# Reading a minibinder interface on a Coprococcus alpha/beta hydrolase-fold protein

A lysine on one of the target's helices stands out at this site, its positive tip ringed by aspartates from the binder. The target is an alpha/beta hydrolase-fold protein from Coprococcus, possibly one domain of it, and the binder is a 63-residue minibinder.

Target sequence: MDIQSQANRPLYIMGYSLAGLFALWAMYQTDIFAGCATCSGSMWYPGFVEYVNIQPTLANKRIYISLGGKESRTSDRLMATVADRTKEICELLKKDNDVIYEINPGGHFADSGKRLAKAVKWIEKVASA

Starting binder sequence: QSYIIVASAMKYKDKTFIVVGEVEVESPGGVTEEELEEALKEAKKQAKEILKYLKEDDDLDIN

Folding the sequences together gives this model.
């Protein structure tokens, strides 16, 4: 029984890095979340973007996406794709959802708590109609 | 490499946020009690840190 889906108190899932990937992945596993925040999410993870592209489209969700501006500057060739992969996710989701994409100054290991708090503030605001 | 996914619930205004975290573990055969306890502590610490920044930001908006 999923009482949270009754919108008495809307439920969101959020995370940073691998947990950010998990938060977005969870949006495709259940419909109990009104939205998510994926901050510096590991969108470079092999097969993830491809997985998202074959799923039923998310719709009417509030989705916060962010990435550090220097995160693609890495010697790891897979992780260096993170900016391109994050943009692909953003373009897919914004067609049917309320999406924001924010670039934070710095790399992956900057103050994750502050970046996550910015996501909460944005999600809490009333979406403009 | 193995990870534990942990979560804690955080209330902010009229919404609930499930804050997810991951903790790397070295025990391929299972998670020790100590590793699980540390993972739960880290998840709570992360949620408290977010709330700290939210309160500071709210105070600045008022002033």
């Amino acid at each position: 029984m999923d009482i949270q889906s009754q919108a008495n108190r809307p439920l969101y899932i959020m995370g940073y890095s691998l947990a950010g990937l998990f938060a977005l992945w969870a949006m495709y596993q259940t419909d109990i979340f009104a939205g998510c925040a994926t901050c510096s999410g590991s969108m470079w993870y092999p097969g993830f973007v491809e997985y998202v592209n074959i799923q039923p489209t998310l719709a009417n969700k509030r989705i916060y996406i962010s990435l550090g501006g220097k995160e693609s500057r890495t010697s790891d060739r897979l992780m260096a794709t993170v900016a391109d992969r994050t943009k692909e996710i953003c373009e897919l989701l914004k067609k049917d959802n309320d999406v924001i994409y924010e670039i934070n100054p710095g790399g992956h290991f900057a103050d994750s708590g502050k970046r996550l708090a910015k996501a909460v503030k944005w999600i809490e605001k009333v979406a403009s109609a | 490499q193995s990870y534990i996914i942990v979560a804690s619930a955080m209330k902010y205004k009229d919404k609930t946020f499930i804050v997810v975290g991951e903790v790397e573990v070295e025990s391929p055969g299972g998670v020790t009690e100590e590793e699980l306890e540390e993972a739960l502590k880290e998840a709570k610490k992360q949620a408290k840190e977010i709330l700290k920044y939210l309160k500071e930001d709210d105070d600045l908006d008022i002033n």

Every structure and binding effect described here is computed, and none is measured.

That lysine is the target's Lys121, and its partners are binder Asp57, Asp58 and Asp61. The binder's helix lies against the same target helix, from Gly113 to Lys121. Meanwhile, the binder's second strand pairs through backbone hydrogen bonds with the target strand around Tyr12 and Met14, and its first strand reaches target Leu18, Phe22 and Val120.

Each candidate makes one edit to the running best, which is initially the starting design, and is compared with it.

## Y12E

The binder has a Tyr12 of its own, in the first strand, resting against target Val120, Lys121 and Glu124. If it becomes glutamate, the binder is predicted to bind far worse.

The model no longer places the binder with confidence, so there are no new contacts to read. A plausible inference is that the ring provides needed cover for Val120 and the hydrocarbon parts of its charged neighbours. Glutamate offers little such surface and could also repel Glu124. The edit is dropped.

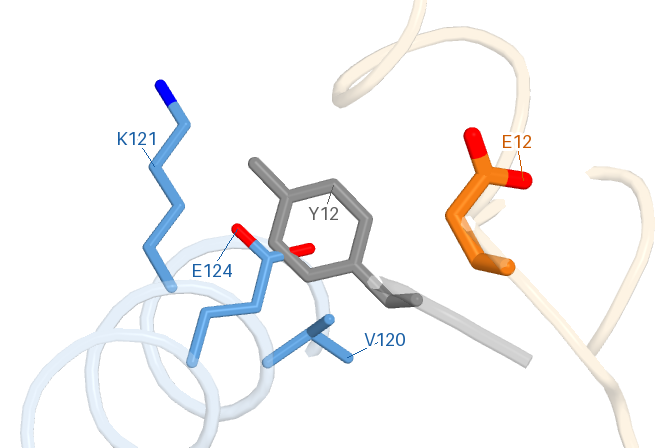
Y12E with target Val120, Lys121 and Glu124, showing the old side chain in gray, the new one in orange and target residues in blue. Throughout, dashed lines are the polar contacts of just the one model drawn; some don't hold up in repeat predictions, and the text doesn't count them.

## Q46K

Gln46, in the binder's helix, only grazes target Leu116. For Q46K, the model expects binding to hold about steady.

Lysine lies against Leu116 and hydrogen-bonds to target Ser112, while binder Asp61 loses its salt bridge to Lys121. The changes may offset each other, or an exposed hydrogen bond may be worth little when water can make it too. The running best keeps glutamine.

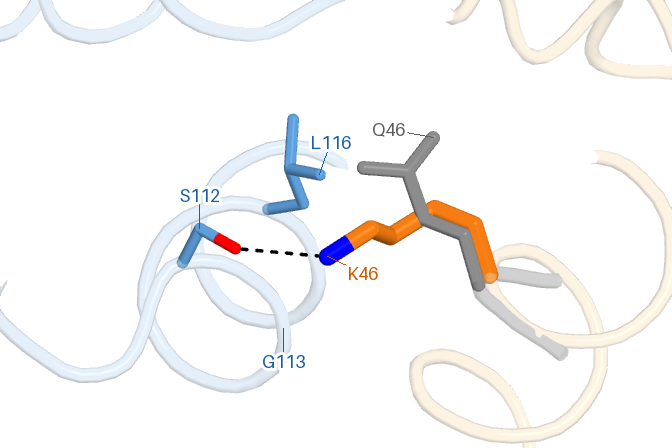
Q46K with target Ser112, Gly113 and Leu116.

## L54F

Further along the binder's helix, Leu54 nestles against target Ala117, Val120 and Lys121. With L54F in place, the binder is predicted to bind the target less readily.

Phenylalanine touches the same residues, but Lys121 loses its contact with binder Tyr12 and its salt bridges to binder Asp57 and Asp58. The larger, rigid ring probably crowds a space that leucine already fills. Leucine stays.

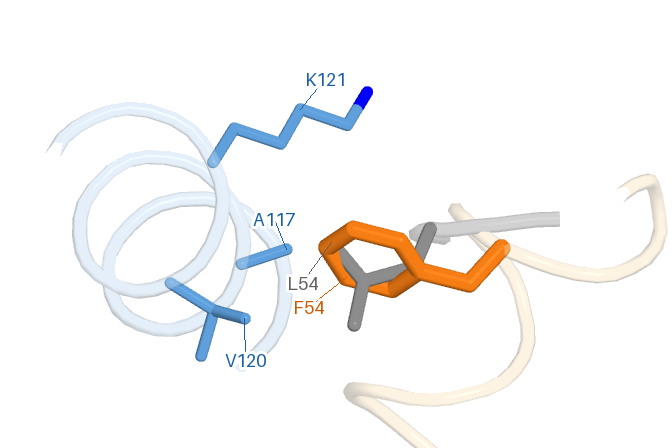
L54F with target Ala117, Val120 and Lys121.

## D14G

Asp14 sits in the loop between the binder's first and second strands, near the like charge of target Glu124. Predicted affinity for the D14G variant stays about the same.

Glycine removes that charge and just brushes target Pro10. Target Arg9, however, loses contact with binder Lys11 and its hydrogen bonds to binder Lys13 and Thr16. Either the repulsion is mild or those losses cancel the relief. The edit is not kept.

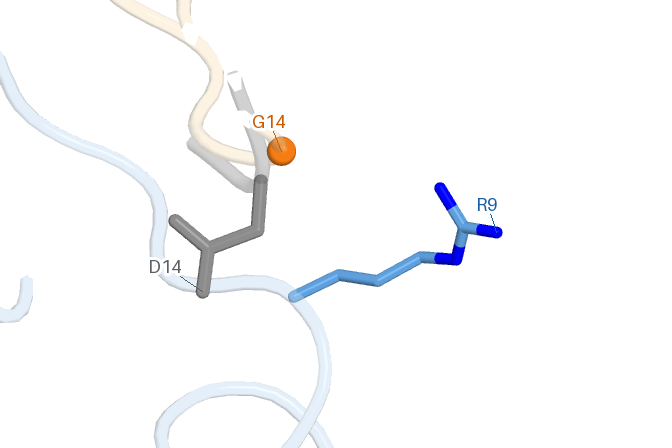
D14G with target Arg9.

## D14L

This candidate replaces the same binder aspartate, still close to target Glu124, with leucine. If D14L is made, the binder is expected to bind worse.

Leucine makes only glancing contact with target Arg9 and Pro10, and binder Lys15 gains contact with target Ala127. Binder Lys11 and Lys13 lose their links to Arg9, and binder Tyr12 leaves Lys121. Glycine also loses those Arg9 links without a penalty, so the contacts do not clearly explain the decline. Aspartate remains.

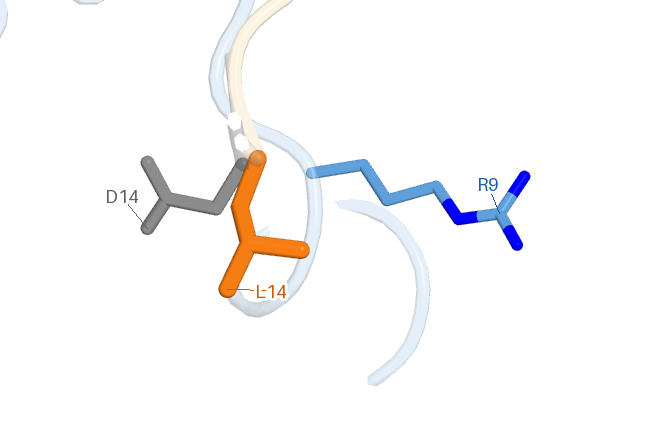
D14L with target Arg9.

## I5M

Ile5, in the binder's first strand, touches target Phe22. For I5M, the model expects binding to rise.

Methionine keeps Phe22 and also reaches target Leu18 and Ala19. Its longer, unbranched side chain likely spreads over this hydrophobic patch better than isoleucine can.

The far end of the binder changes too: Leu60 now meets target Ala117, and Ile62 meets target Ile100 and Trp122. Lys121 loses binder Tyr12 and its salt bridges to Asp58 and Asp61, which suggests those particular contacts are expendable. The gain belongs to I5M, though it may not all arise locally. This candidate becomes the running best.

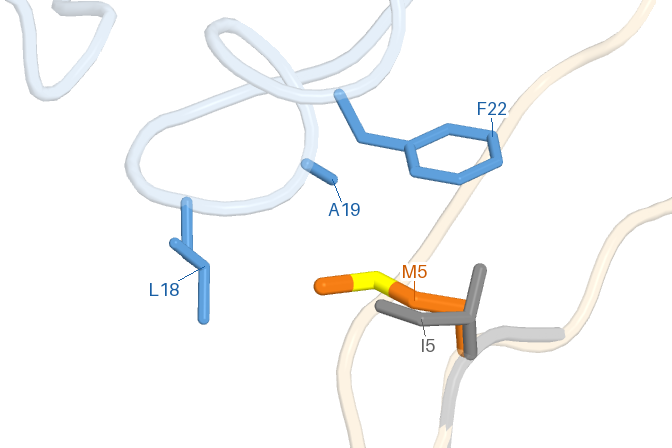
I5M with target Leu18, Ala19 and Phe22.

## G21V

Gly21, in the binder's second strand, lies at the very edge of contact with target Ala19. With G21V added to I5M, the binder is predicted to bind more readily.

Valine hardly touches Ala19 either, and the only new contact is between binder Ile62 and target Tyr64. The contacts explain little here. Valine branches close to the backbone and favors strand geometry far more than glycine does, so it may steady the strand that pairs with the target. The running best now carries I5M+G21V.

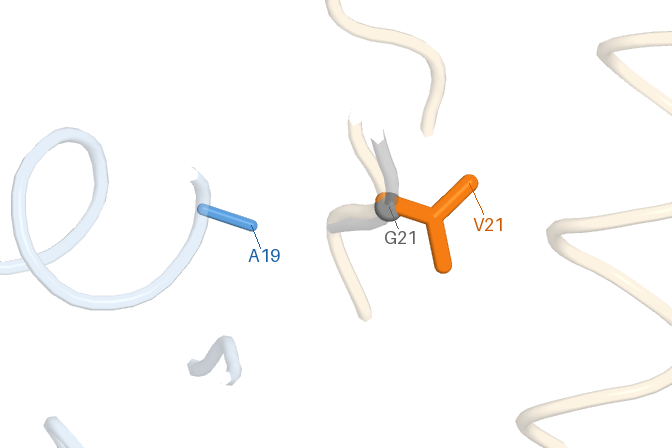
G21V with target Ala19.

## I18V

Binder Ile18 lies against target Leu11 and Ile13, while its backbone hydrogen-bonds to target Tyr12 and Met14. Predicted affinity for the I18V variant is essentially unchanged.

Valine preserves all these contacts. Both residues are hydrophobic and suit a strand, so isoleucine's extra carbon appears to add little. The running best retains isoleucine.

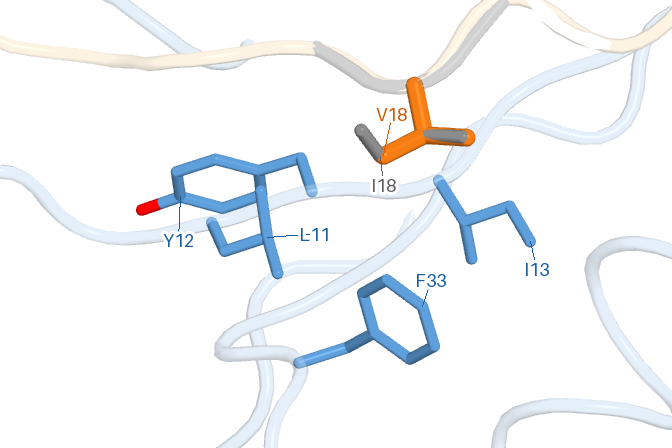
I18V with target Leu11, Tyr12, Ile13 and Phe33.

## Q46R

In the running best, binder Gln46 now rests against target Leu116. If Q46R is made, the binder is predicted to bind about equally well.

Like lysine, arginine touches Leu116 and hydrogen-bonds to target Ser112. This time nothing is lost elsewhere, which strengthens the inference that the Ser112 bond is worth little. The edit is set aside.

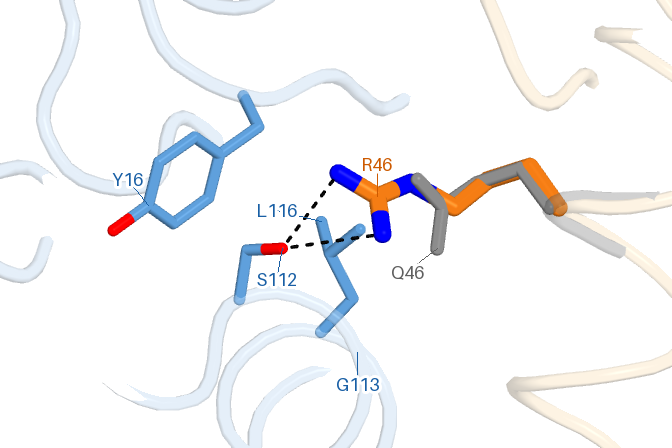
Q46R with target Tyr16, Ser112, Gly113 and Leu116.

## Y53I

Tyr53, in the binder's helix, covers target Gly113, Lys114 and Ala117 and hydrogen-bonds to target Asp111. For Y53I, the model expects binding to hold.

Isoleucine covers the same stretch but cannot bond to Asp111. Binder Glu49 leaves Gly113, and binder Asp59 and Leu60 leave Lys114. In exchange, binder Asp58 regains Lys121 and binder Lys15 bonds to the backbone of target Glu124. Nonpolar cover seems sufficient here, although those gains could mask a cost. Tyrosine stays.

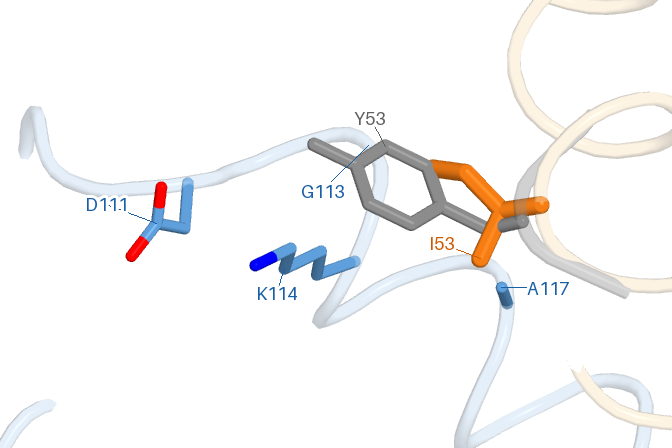
Y53I with target Asp111, Gly113, Lys114 and Ala117.

## K15I

Lys15 begins the binder's second strand, touching target Tyr12 and Glu124 and making a backbone hydrogen bond to target Arg9. With K15I, the binder is predicted to bind much as before.

Isoleucine keeps the Tyr12 and Glu124 contacts. Arg9 loses its links to binder positions 11, 13 and 15, and the salt bridge between binder Lys13 and Glu124 disappears. These exposed, largely polar contacts probably contribute little. The edit is not carried forward.

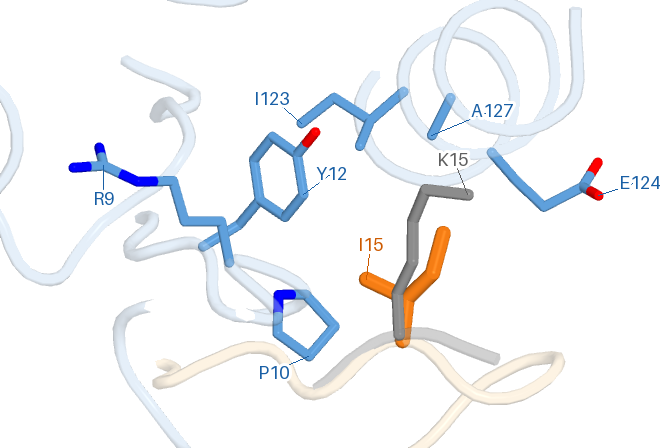
K15I with target Arg9, Pro10, Tyr12, Ile123, Glu124 and Ala127.

## I62A

Ile62, in the binder's tail, lies against target Tyr64, Ile100, Glu102 and Trp122. Predicted affinity for the I62A variant stays about level.

Alanine makes no lasting contact with the target. Binder Asp59 and Leu60 leave Lys114 and binder Tyr53 leaves Ala117, while binder Asp58 regains Lys121. The tail seems able to rearrange at little cost. Its contacts appeared alongside I5M and G21V, but this result argues against crediting them with those gains. Isoleucine remains.

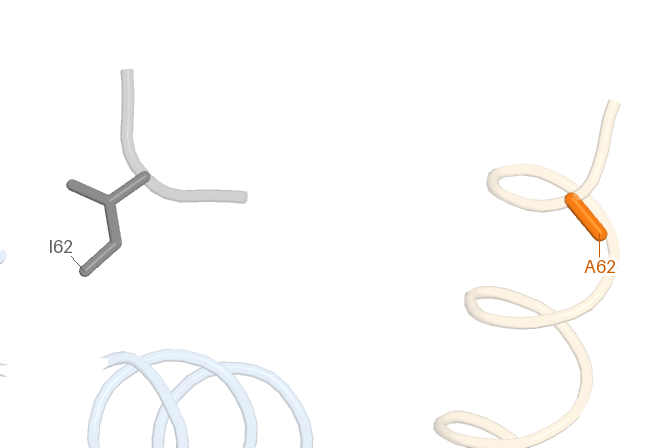
I62A, with the old binder laid onto the new pose and no target residue near enough to draw.

## K13E

Binder Lys13, in the loop between the strands, forms a salt bridge with target Glu124 and a backbone hydrogen bond to target Arg9. If K13E reverses its charge, the binder is expected to bind about equally well.

Glutamate keeps the backbone bond and still touches Glu124, now as a like charge. Binder Asp57 also loses its salt bridge to Lys121. Water probably screens these surface charges, softening both attraction and repulsion. The running best keeps lysine.

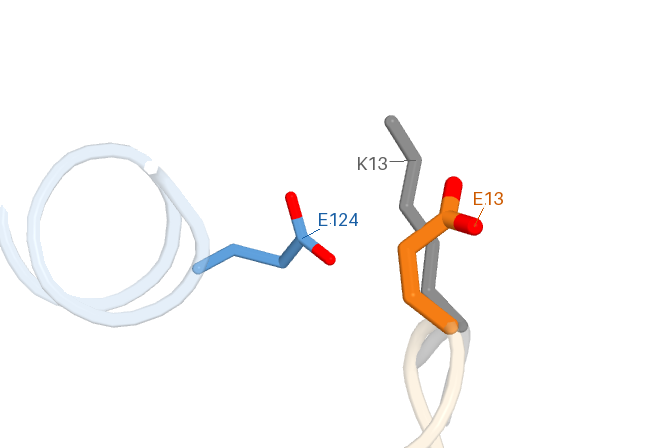
K13E with target Glu124.

## F17Y

Phe17, in the binder's second strand, sits among target Tyr12, Met14, Val120 and Ile123. For F17Y, the model expects no real change in binding.

Tyrosine keeps these contacts and adds a hydrogen bond to target Glu124, whose salt bridge moves from binder Lys13 to Lys15. Among other shifts, binder Lys15 gains target Ile123 and binder Met10 loses Val120. The ring common to both residues likely does the work, with the hydroxyl giving no net benefit. Phenylalanine stays.

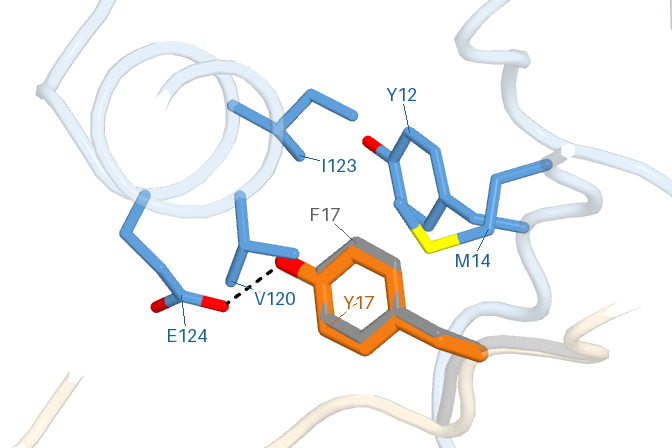
F17Y with target Tyr12, Met14, Val120, Ile123 and Glu124.

## D59G

Asp59, in the binder's tail, forms a salt bridge with target Lys114. With D59G, the binder is predicted to bind as readily as before.

Glycine only skims target Lys114 and Lys118, and nothing elsewhere replaces the bridge. This exposed charge pair therefore looks dispensable. The edit is not kept.

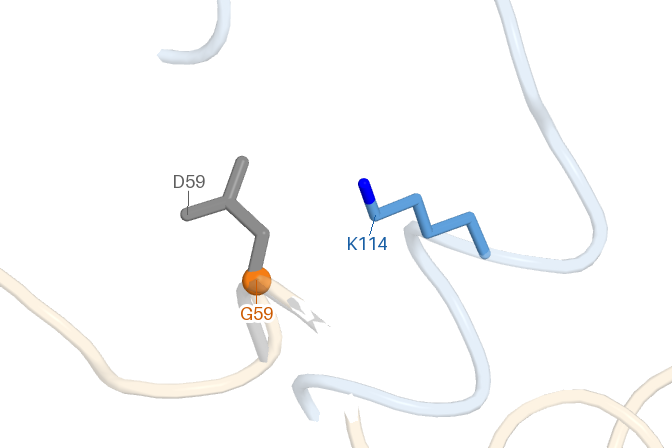
D59G with target Lys114.

## D14Y

Binder Asp14 still sits near the negative charge of target Glu124. Predicted affinity for the D14Y variant stays about the same.

Tyrosine brushes target Asn8, Arg9 and Pro10, and binder Lys11 loses contact with Arg9. Since both glycine and tyrosine are tolerated, bulk alone cannot readily explain leucine's decline, though tyrosine is tested on a different running best. None of these ways of removing the charge helps, and aspartate stays.

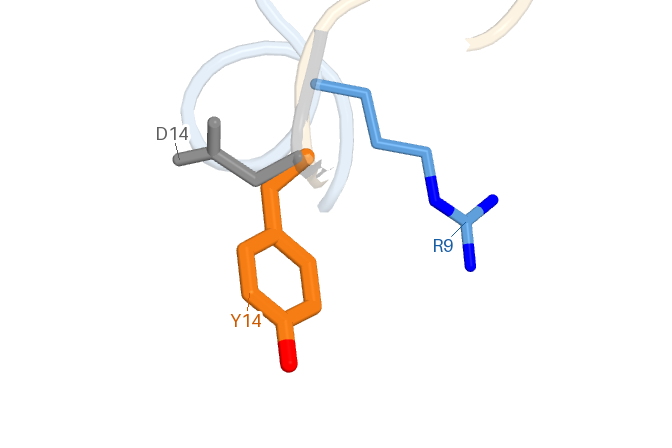
D14Y with target Arg9.

## The resulting design

The overall best is I5M+G21V. It is predicted to bind far better than the starting design, and its interface is modelled with confidence.

Final binder sequence: QSYIMVASAMKYKDKTFIVVVEVEVESPGGVTEEELEEALKEAKKQAKEILKYLKEDDDLDIN

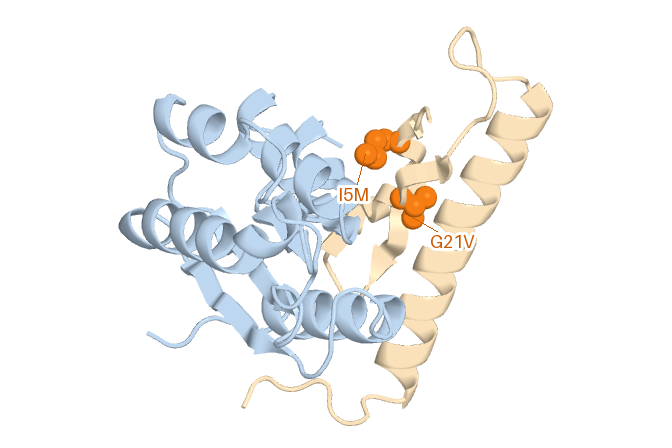
The whole final complex, with the target in pale blue, the binder in pale orange and the side chains changed by I5M+G21V as orange spheres.

## What this target wants from a binder

The predictions favor a paired strand flanked by well-fitted hydrophobic side chains. Binder positions 16, 18 and 20 supply backbone bonds to the target between Pro10 and Met14. Isoleucine or valine serves at 18, and valine is preferred to glycine at 21, probably for strand stability. At position 5, they favor flexible methionine across target Leu18, Ala19 and Phe22.

Around target Val120, the predictions favor keeping tyrosine at binder position 12 and leucine at 54, with either phenylalanine or tyrosine at 17. Position 53 accepts tyrosine or isoleucine over the target helix.

They argue against glutamate at binder position 12 above all, and also against phenylalanine at 54 and leucine at 14. Binder positions 13, 15, 46, 59 and 62 tolerate the individual changes tried, and added polar bonds at the rim bring no predicted gain. Even at the conspicuous target Lys121, the predictions appear to favor a good fit around the residue over a full ring of salt bridges.